# Varying a minibinder against a CRM domain-containing protein

The target is a CRM domain-containing protein from Lactobacillaceae: MIIKGKKNSFLRGKAQTIKPLIQIGHEGLSDNLLDQIELQVNKNELIKISLLQNTMVDANGLIDALTEFDDQIVPVQTIGSKVVIYKKAPKIKNRKISLELEKI

The starting design is a 91-residue minibinder: MRSRAERAREAREANRAHLARAYEAGVESLRQGMIFIYVVQLAVPTGSGELRLVEFEIVLRPDPDEDPEVKARRGVERVRASYRRVRRALQ

Here is the predicted structure of the unmutated complex.
């Protein structure tokens, strides 16, 4: 899934103002880790993830794994050890940012 | 060639170190108001005497009414309980 143009700019703008929601560290990359991240993005739609020092995967590796795991996850921004992702919430009650995107 | 007793001791020490790192990282994440998601691999002895690497998961959510150290300690204890259950199953 790819978001371009004004919608992408909107997400990057919001990404600059949100605080990290999730701190992750792991001894290896696993489906269980990816499931937990997906649970949070399913609820919040736009989340910022902070990677601990000395994790076995870097930001690009995490993005590759997440997008392969769930093709509706959209990478928005990477700055240092922080990764921002977007996903339209599957439950209507959680759709807030996705509703804003529909107006653009 | 290392003995079975030596490998078991090394595995216990490594498991404790992994859990200690998870605890410390969890406390710090909770103090910063972040959800902590951590996968830890622990060595679990089997009935054959071989070690199996098994993944365990710690998820901690910040709670302004709970001491981060208490919450992280409880999270690690849940992993220890799960570890014992898996160990019994692999006997």
């Amino acid at each position: 899934m790819i978001i371009k143009g004004k919608k992408n700019s909107f997400l990057r703008g919001k990404a600059q103002t949100i605080k990290p929601l999730i701190q992750i560290g792991h001894e290896g990359l696993s489906d269980n880790l990816l499931d937990q991240i997906e649970l949070q993005v399913n609820k919040n739609e736009l989340i910022k993830i902070s990677l601990l020092q000395n994790t076995m995967v870097d930001a690009n590796g995490l993005i590759d794994a997440l997008t392969e795991f769930d093709d509706q996850i959209v990478p928005v921004q990477t700055i240092g050890s922080k990764v921002v992702i977007y996903k339209k919430a599957p439950k209507i009650k959680n759709r807030k940012i996705s509703l804003e995107l529909e107006k653009i | 060639m290392r003995s079975r007793a030596e490998r078991a001791r090394e595995a216990r020490e490594a498991n404790r170190a992994h859990l200690a790192r998870a605890y410390e990282a969890g406390v710090e994440s909770l103090r910063q108001g972040m959800i902590f998601i951590y996968v830890v691999q622990l060595a679990v002895p089997t009935g054959s005497g071989e070690l199996r690497l098994v993944e365990f998961e710690i998820v901690l959510r910040p709670d302004p009414d709970e001491d981060p150290e208490v919450k992280a300690r409880r999270g690690v204890e849940r992993v220890r309980a799960s570890y014992r259950r898996v160990r019994r199953a692999l006997q």

The site centers on target strand Ile22–Gly25, the following loop with Glu27 and Ser30, and a helix bearing Asn32, Leu33, Gln36 and Gln40. The binder's first strand pairs with the target strand through backbone hydrogen bonds, flanked by the binder's first helix and second strand. All structures and binding effects here are computed, and none has been tested experimentally.

Each mutant is compared with the reference, the best design so far. Residues belong to the binder unless assigned to the target.

## F36D

Phe36, on the first strand, rests against target Gln23. Aspartate is predicted to destabilize the complex, and the starting design remains the reference. No reliable binding pose emerges, perhaps because a small, charged residue with low strand propensity poorly supports the pairing strand.

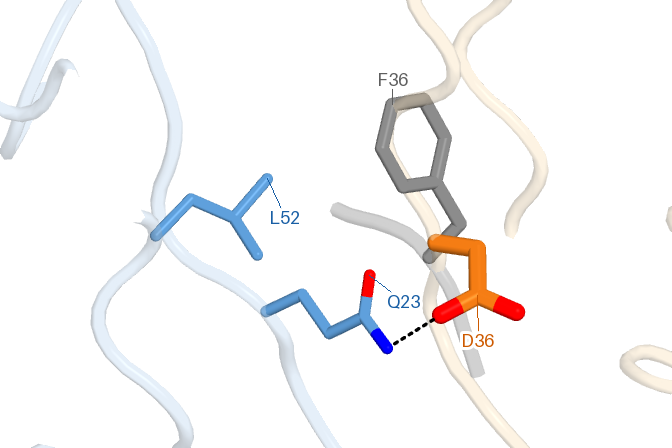
F36D near target Gln23 and Leu52, with the old side chain gray, the new one orange and target residues blue. Only one of the repeated predictions is pictured each time, with dashes for its possible hydrogen bonds; some don't hold up in repeat predictions, and the text doesn't count them.

## I37T/V39R/R61L

On the first strand, Ile37 contacts target Ile22, Leu33 and Gln36, and Val39 meets target Leu33. Loop residue Arg61 grazes target Gln40. The mutant scores below the reference and cannot be placed with confidence. Polar side chains probably suit this hydrophobic patch poorly, though no mutation is isolated.

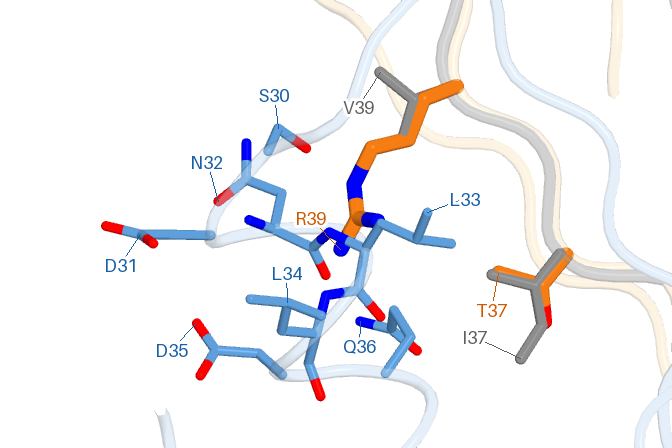
I37T and V39R overlaid on the reference pose, beside target Ser30 through Gln36.

## E57D

Glu57, on the second strand, touches and hydrogen-bonds to target Gln36. Shortening it is predicted to stabilize the complex, and E57D is carried forward. Asp57 bonds to target Ser30 and Asn32 instead, while Gln41 gains a backbone hydrogen bond to target Glu27. The shorter acid may fit the start of the target helix better.

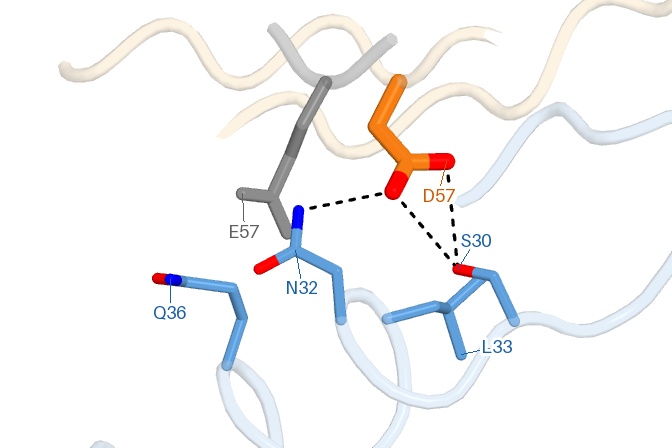
E57D with target Ser30, Asn32, Leu33 and Gln36.

## H18K/V59I

His18, in the first helix, hydrogen-bonds to target Glu27, and second-strand Val59 lies against target Gln36. The pair is expected to enhance affinity greatly and joins the reference. Lys18 forms a salt bridge with target Glu27, while Ile59 keeps valine's partner. Charge pairing is a plausible cause, but the added bulk may contribute too.

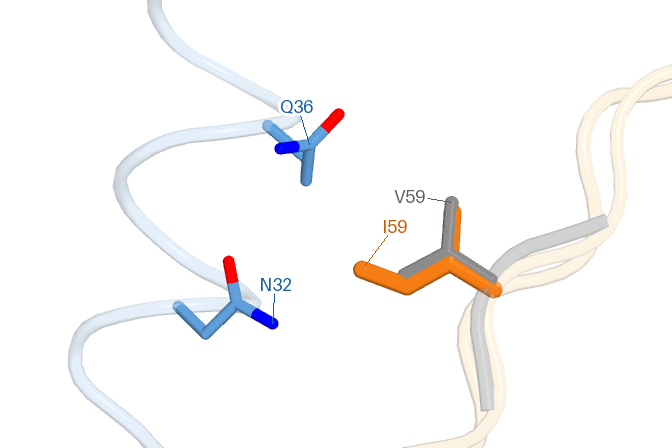
V59I beside target Asn32 and Gln36.

## A25I/Y38K/Q41S

Ala25, in the first helix, skims target Leu52. On the first strand, Tyr38 covers target Gly25 and Leu52, and Gln41 makes a backbone hydrogen bond to target Glu27. This mutant scores far below the reference. Ile25 reaches target Leu52 and Ser41 adds a bond to target Glu27, but Lys38 loses the leucine and Lys18 its packing against the glutamate. Removing the aromatic ring may outweigh the gains.

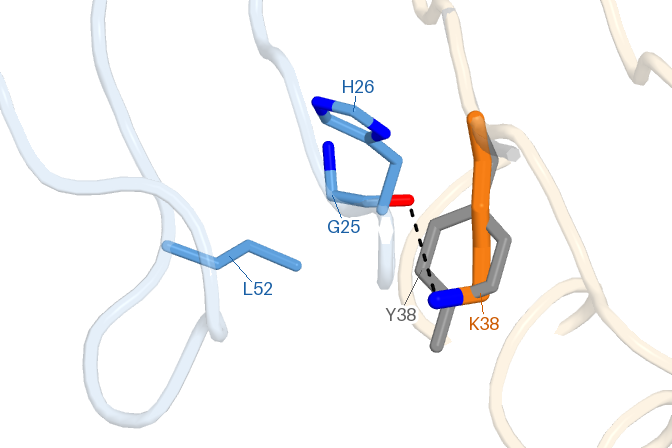
Y38K with target Gly25, His26 and Leu52.

## D57E

Asp57 hydrogen-bonds to target Ser30 and Asn32. Restoring glutamate is expected to reduce affinity, so aspartate stays. Glu57 bonds to the same partners, leaving the difference unexplained by contacts. Its longer chain may be costlier to hold in place.

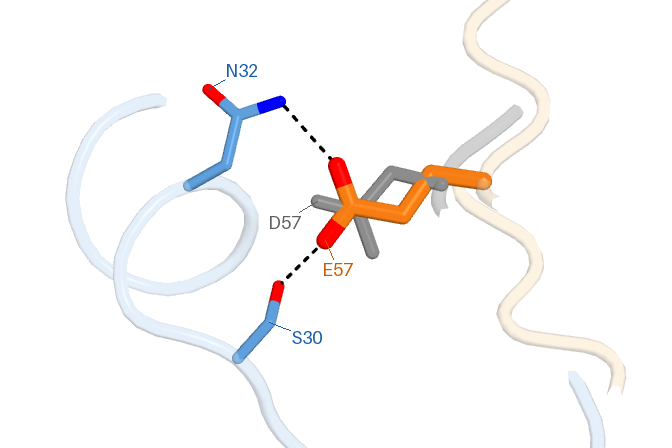
D57E beside target Ser30 and Asn32.

## A25K/V40L/I59V

Ala25 and first-strand Val40 lightly brush target Leu52 and Glu27, respectively, while Ile59 contacts target Gln36. The mutant scores level with the reference, which is retained. Lys25 packs against target Leu52, Leu40 stays marginal, Val59 keeps its contact, and Phe36 leaves target Gln23. This hints that Lys18 drove the H18K/V59I gain, although the other mutations could mask a cost of valine.

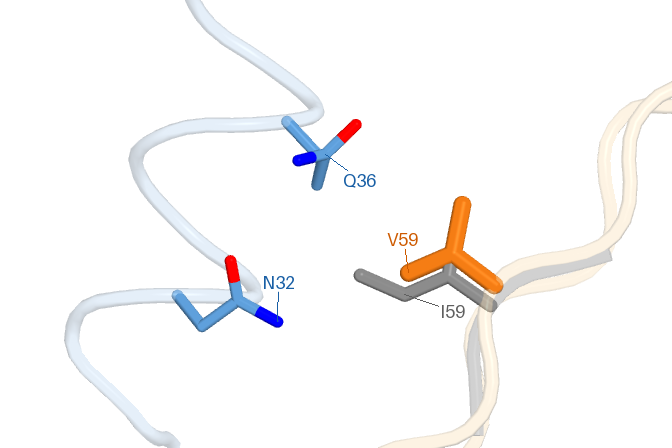
I59V near target Asn32 and Gln36.

## I37F/D57A/I59L

Ile37 sits among target Ile22, Leu33 and Gln36, Asp57 bonds to target Ser30 and Asn32, and Ile59 touches target Gln36. The combination is predicted to destabilize the complex severely. Phe37 preserves strand pairing but shifts onto target Asn32 and Leu33. Leu59 keeps its partner, whereas Ala57 loses its bonds and Lys18 its salt bridge. Both an oversized ring and the missing polar contacts could be responsible.

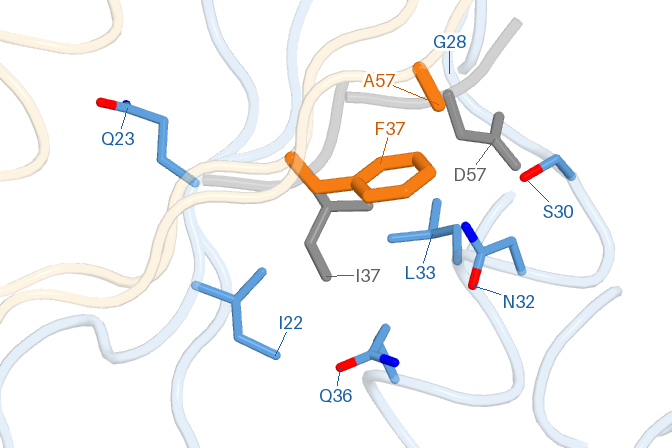
I37F and D57A amid target Ile22, Ser30, Asn32, Leu33 and Gln36.

## S29T/Y38G/I59F

Ser29, in the first helix, contacts target Gln23, Tyr38 covers target Gly25 and Leu52, and Ile59 meets target Gln36. The mutant scores far below the reference, with no dependable pose. Glycine may loosen the strand as well as remove packing surface, and the two larger residues may crowd their neighbors.

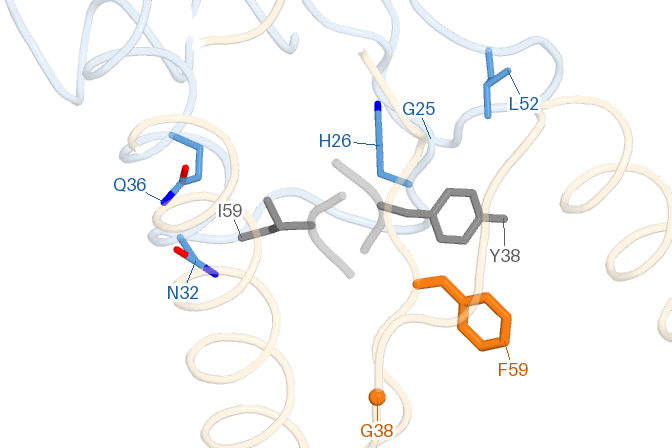
Y38G and I59F overlaid on the reference pose, near target Gly25, Gln36 and Leu52.

## A25Q

Ala25 only just reaches target Leu52. Glutamine leaves predicted affinity essentially unchanged and is not adopted. Gln25 packs against that leucine, while Phe36 loses contact with target Gln23. These shifts may cancel, or both may matter little.

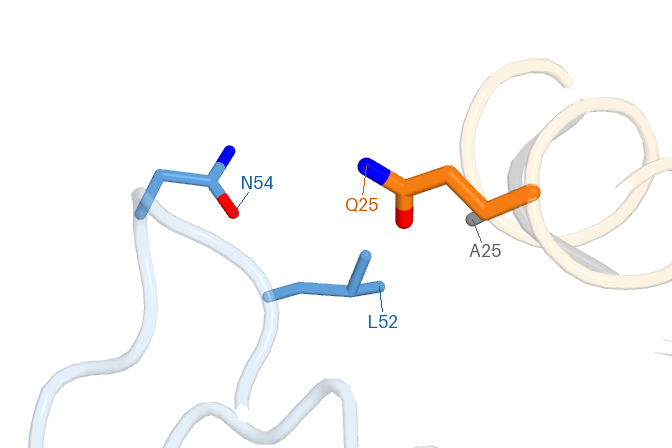
A25Q beside target Leu52 and Asn54.

## F36L/D57Q

Phe36 leans on target Gln23, and Asp57 bonds to target Ser30 and Asn32. Replacing both is expected to reduce affinity sharply. The new side chains make only glancing contacts, Met34 loses target Ile22, and Val39 loses target Gly28 and Leu33. A longer, neutral amide apparently cannot stand in for aspartate here, though Leu36 may also unsettle the strand.

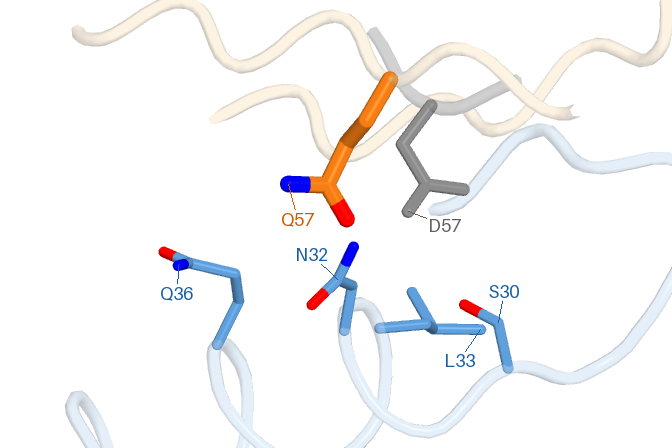
D57Q with target Ser30, Asn32, Leu33 and Gln36.

## Q41R/E55T/R61Y

Gln41 has a backbone hydrogen bond to target Glu27, second-strand Glu55 skirts target Gly28–Ser30, and Arg61 now bonds to target Gln36. This mutant scores above the reference and replaces it. Arg41 keeps the backbone bond and adds packing against the glutamate, while Tyr61 bonds to target Gln36 and Gln40. Thr55 has no lasting contact, and Phe36 leaves target Gln23. The added contacts and more positive charge near target Glu27 may both help.

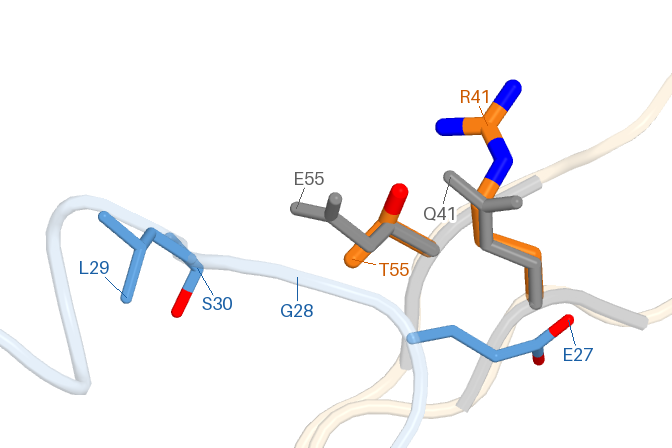
Q41R and E55T along target Glu27 through Ser30.

## E77L

Glu77, in the second helix, has no persistent target contact. Leucine scores about the same, so the reference stands. It also makes no contact, consistent with a position outside the interface.

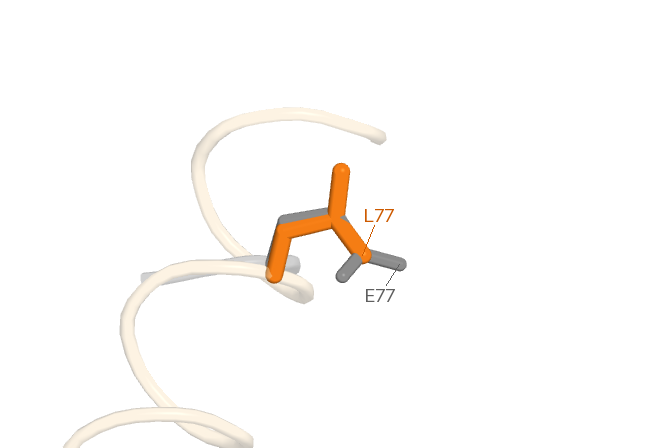
E77L, with no target residue close enough to draw.

## R21K

Arg21, in the first helix, has no stable partner on the target. Lysine is predicted to leave the complex about as stable and is not kept. It likewise finds no partner, and conserving the charge probably changes little.

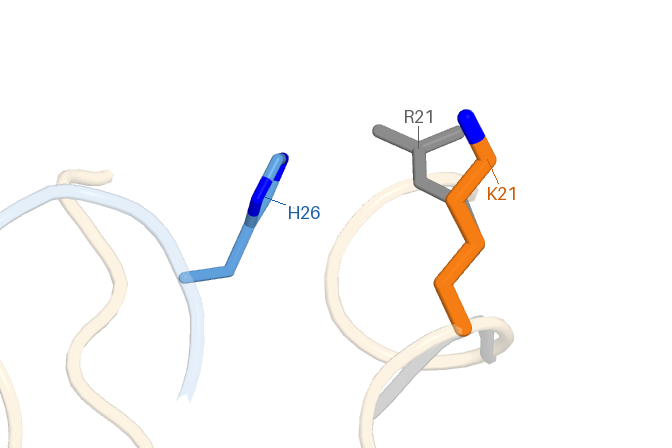
R21K near target His26.

## S29D/M34I/Y61H

Ser29 hydrogen-bonds to target Gln23, loop residue Met34 spans target Pro20–Gln23, and Tyr61 bonds to target Gln36 and Gln40. Together the mutations are predicted to destabilize the complex strongly. Asp29 loses its hydrogen bond, Ile34 misses target Pro20 and Leu21, and His61 bonds only to target Gln36. Shorter reach at positions 34 and 61 may explain part of the loss.

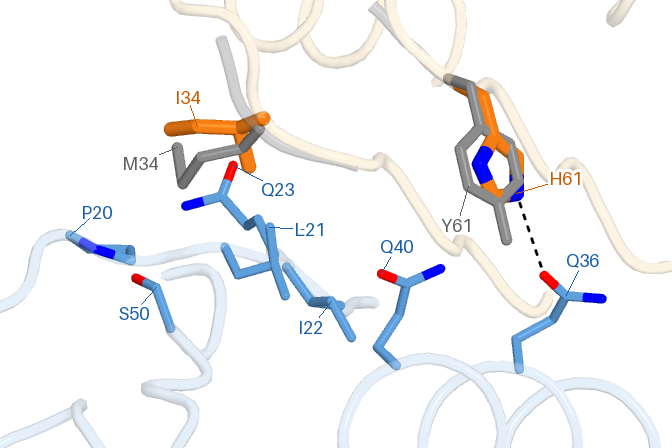
M34I and Y61H with target Pro20 through Gln23, Gln36 and Gln40.

## S29G

Ser29 both touches and hydrogen-bonds to target Gln23. Glycine scores on a par with the reference, which stays. Gly29 retains only a faint contact, suggesting that the serine's bond contributes little.

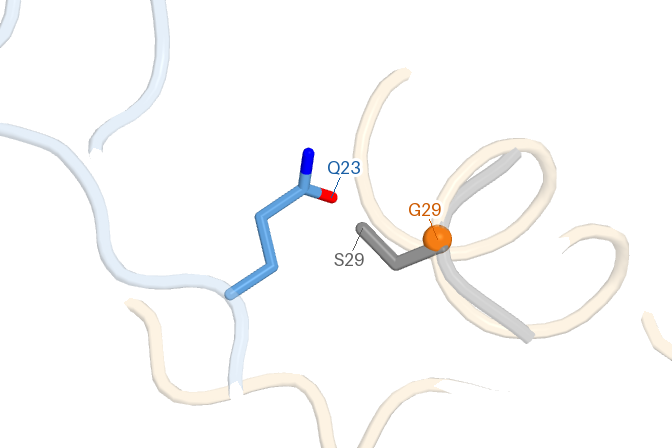
S29G beside target Gln23.

## S29Q/Y38N

Ser29 bonds to target Gln23, while Tyr38 lies across target Gly25, His26 and Leu52. The pair is expected to reduce affinity greatly, and no trustworthy pose results. Asparagine probably cannot replace the ring's broad surface, although glutamine might also be too large at position 29.

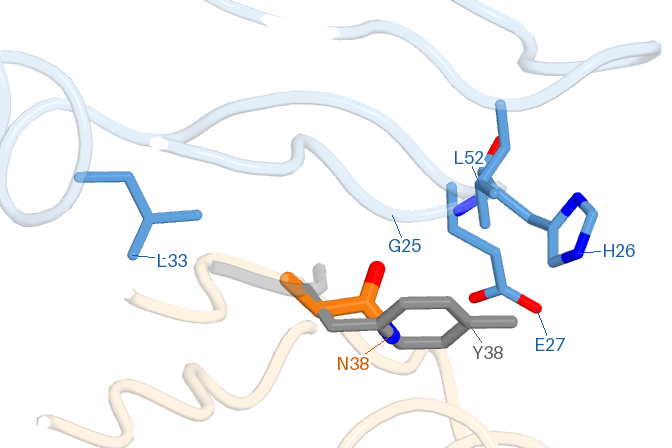
Y38N with target Gly25, His26, Glu27, Leu33 and Leu52.

## I37S/Y38D/R41K

Ile37 contacts target Ile22, Leu33 and Gln36, Tyr38 covers target Gly25, His26 and Leu52, and Arg41 lies against target Glu27. The mutant scores below the reference. Ser37 and Lys41 keep only their backbone bonds. Asp38 leaves target Leu52 but bonds to the backbone of target His26 and Glu27, and Arg21 gains a salt bridge to that glutamate. The new polar contacts seem insufficient to repay the lost hydrophobic packing.

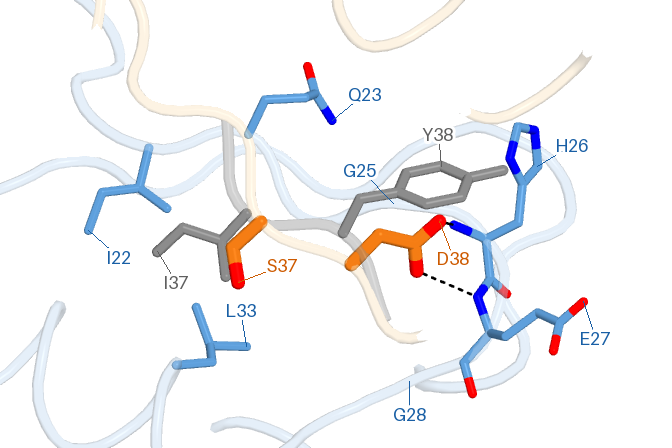
I37S and Y38D among target Ile22, Gly25, His26, Glu27 and Leu33.

## E10A/S29A/Y61F

Glu10, in the first helix, makes no lasting target contact, Ser29 bonds to target Gln23, and Tyr61 bonds to target Gln36 and Gln40. Predicted affinity is about unchanged, and the reference is retained. Ala10 stays out of contact, while Ala29 and Phe61 pack against target Gln23 and Gln36, respectively. Both hydroxyl groups therefore appear dispensable.

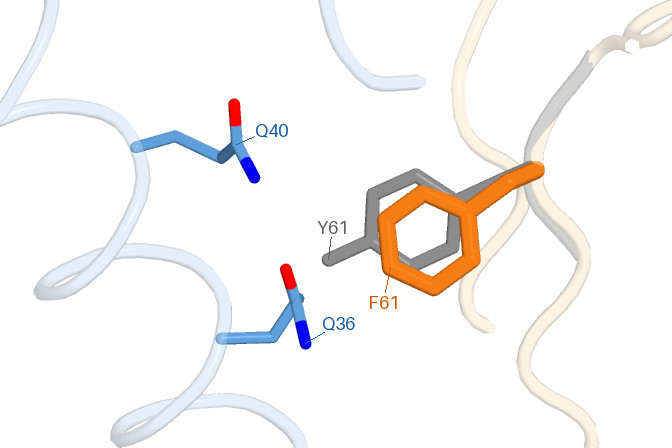
Y61F beside target Gln36 and Gln40.

## The best design: H18K/Q41R/E55T/E57D/V59I/R61Y

The best design scores far above the start and has a confidently modeled interface: MRSRAERAREAREANRAKLARAYEAGVESLRQGMIFIYVVRLAVPTGSGELRLVTFDIILYPDPDEDPEVKARRGVERVRASYRRVRRALQ

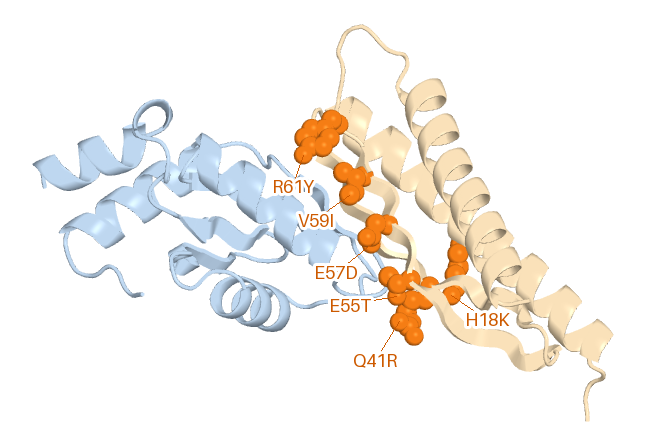
The final complex, with the target pale blue, the binder pale orange and side chains that differ from the start as orange spheres.

## What this target wants from a binder

The predictions favor a strand that pairs with the target backbone from Leu21 to Glu27 and carries nonpolar side chains. Branched Ile35, Ile37 and Val39 cover the patch around target Ile22 and Leu33, aromatic Tyr38 reaches target Leu52, and the long Met34 extends to target Pro20.

Around this core, they favor a short acid at position 57 for target Ser30 and Asn32, the preference best supported by single mutations. Positive side chains at 18 and 41 near target Glu27, a branched aliphatic residue at 59 and a six-membered aromatic ring at 61 near target Gln36 also fare well, though only tested in combinations.

Position 29 accepts small residues, and the substitutions tried at 10, 21 and 77 appear to matter little. The predictions argue against aspartate at 36 and against lengthening or neutralizing Asp57. They also caution against replacing Ile37 or Tyr38: every combination that does so scores lower, even when it adds hydrogen bonds.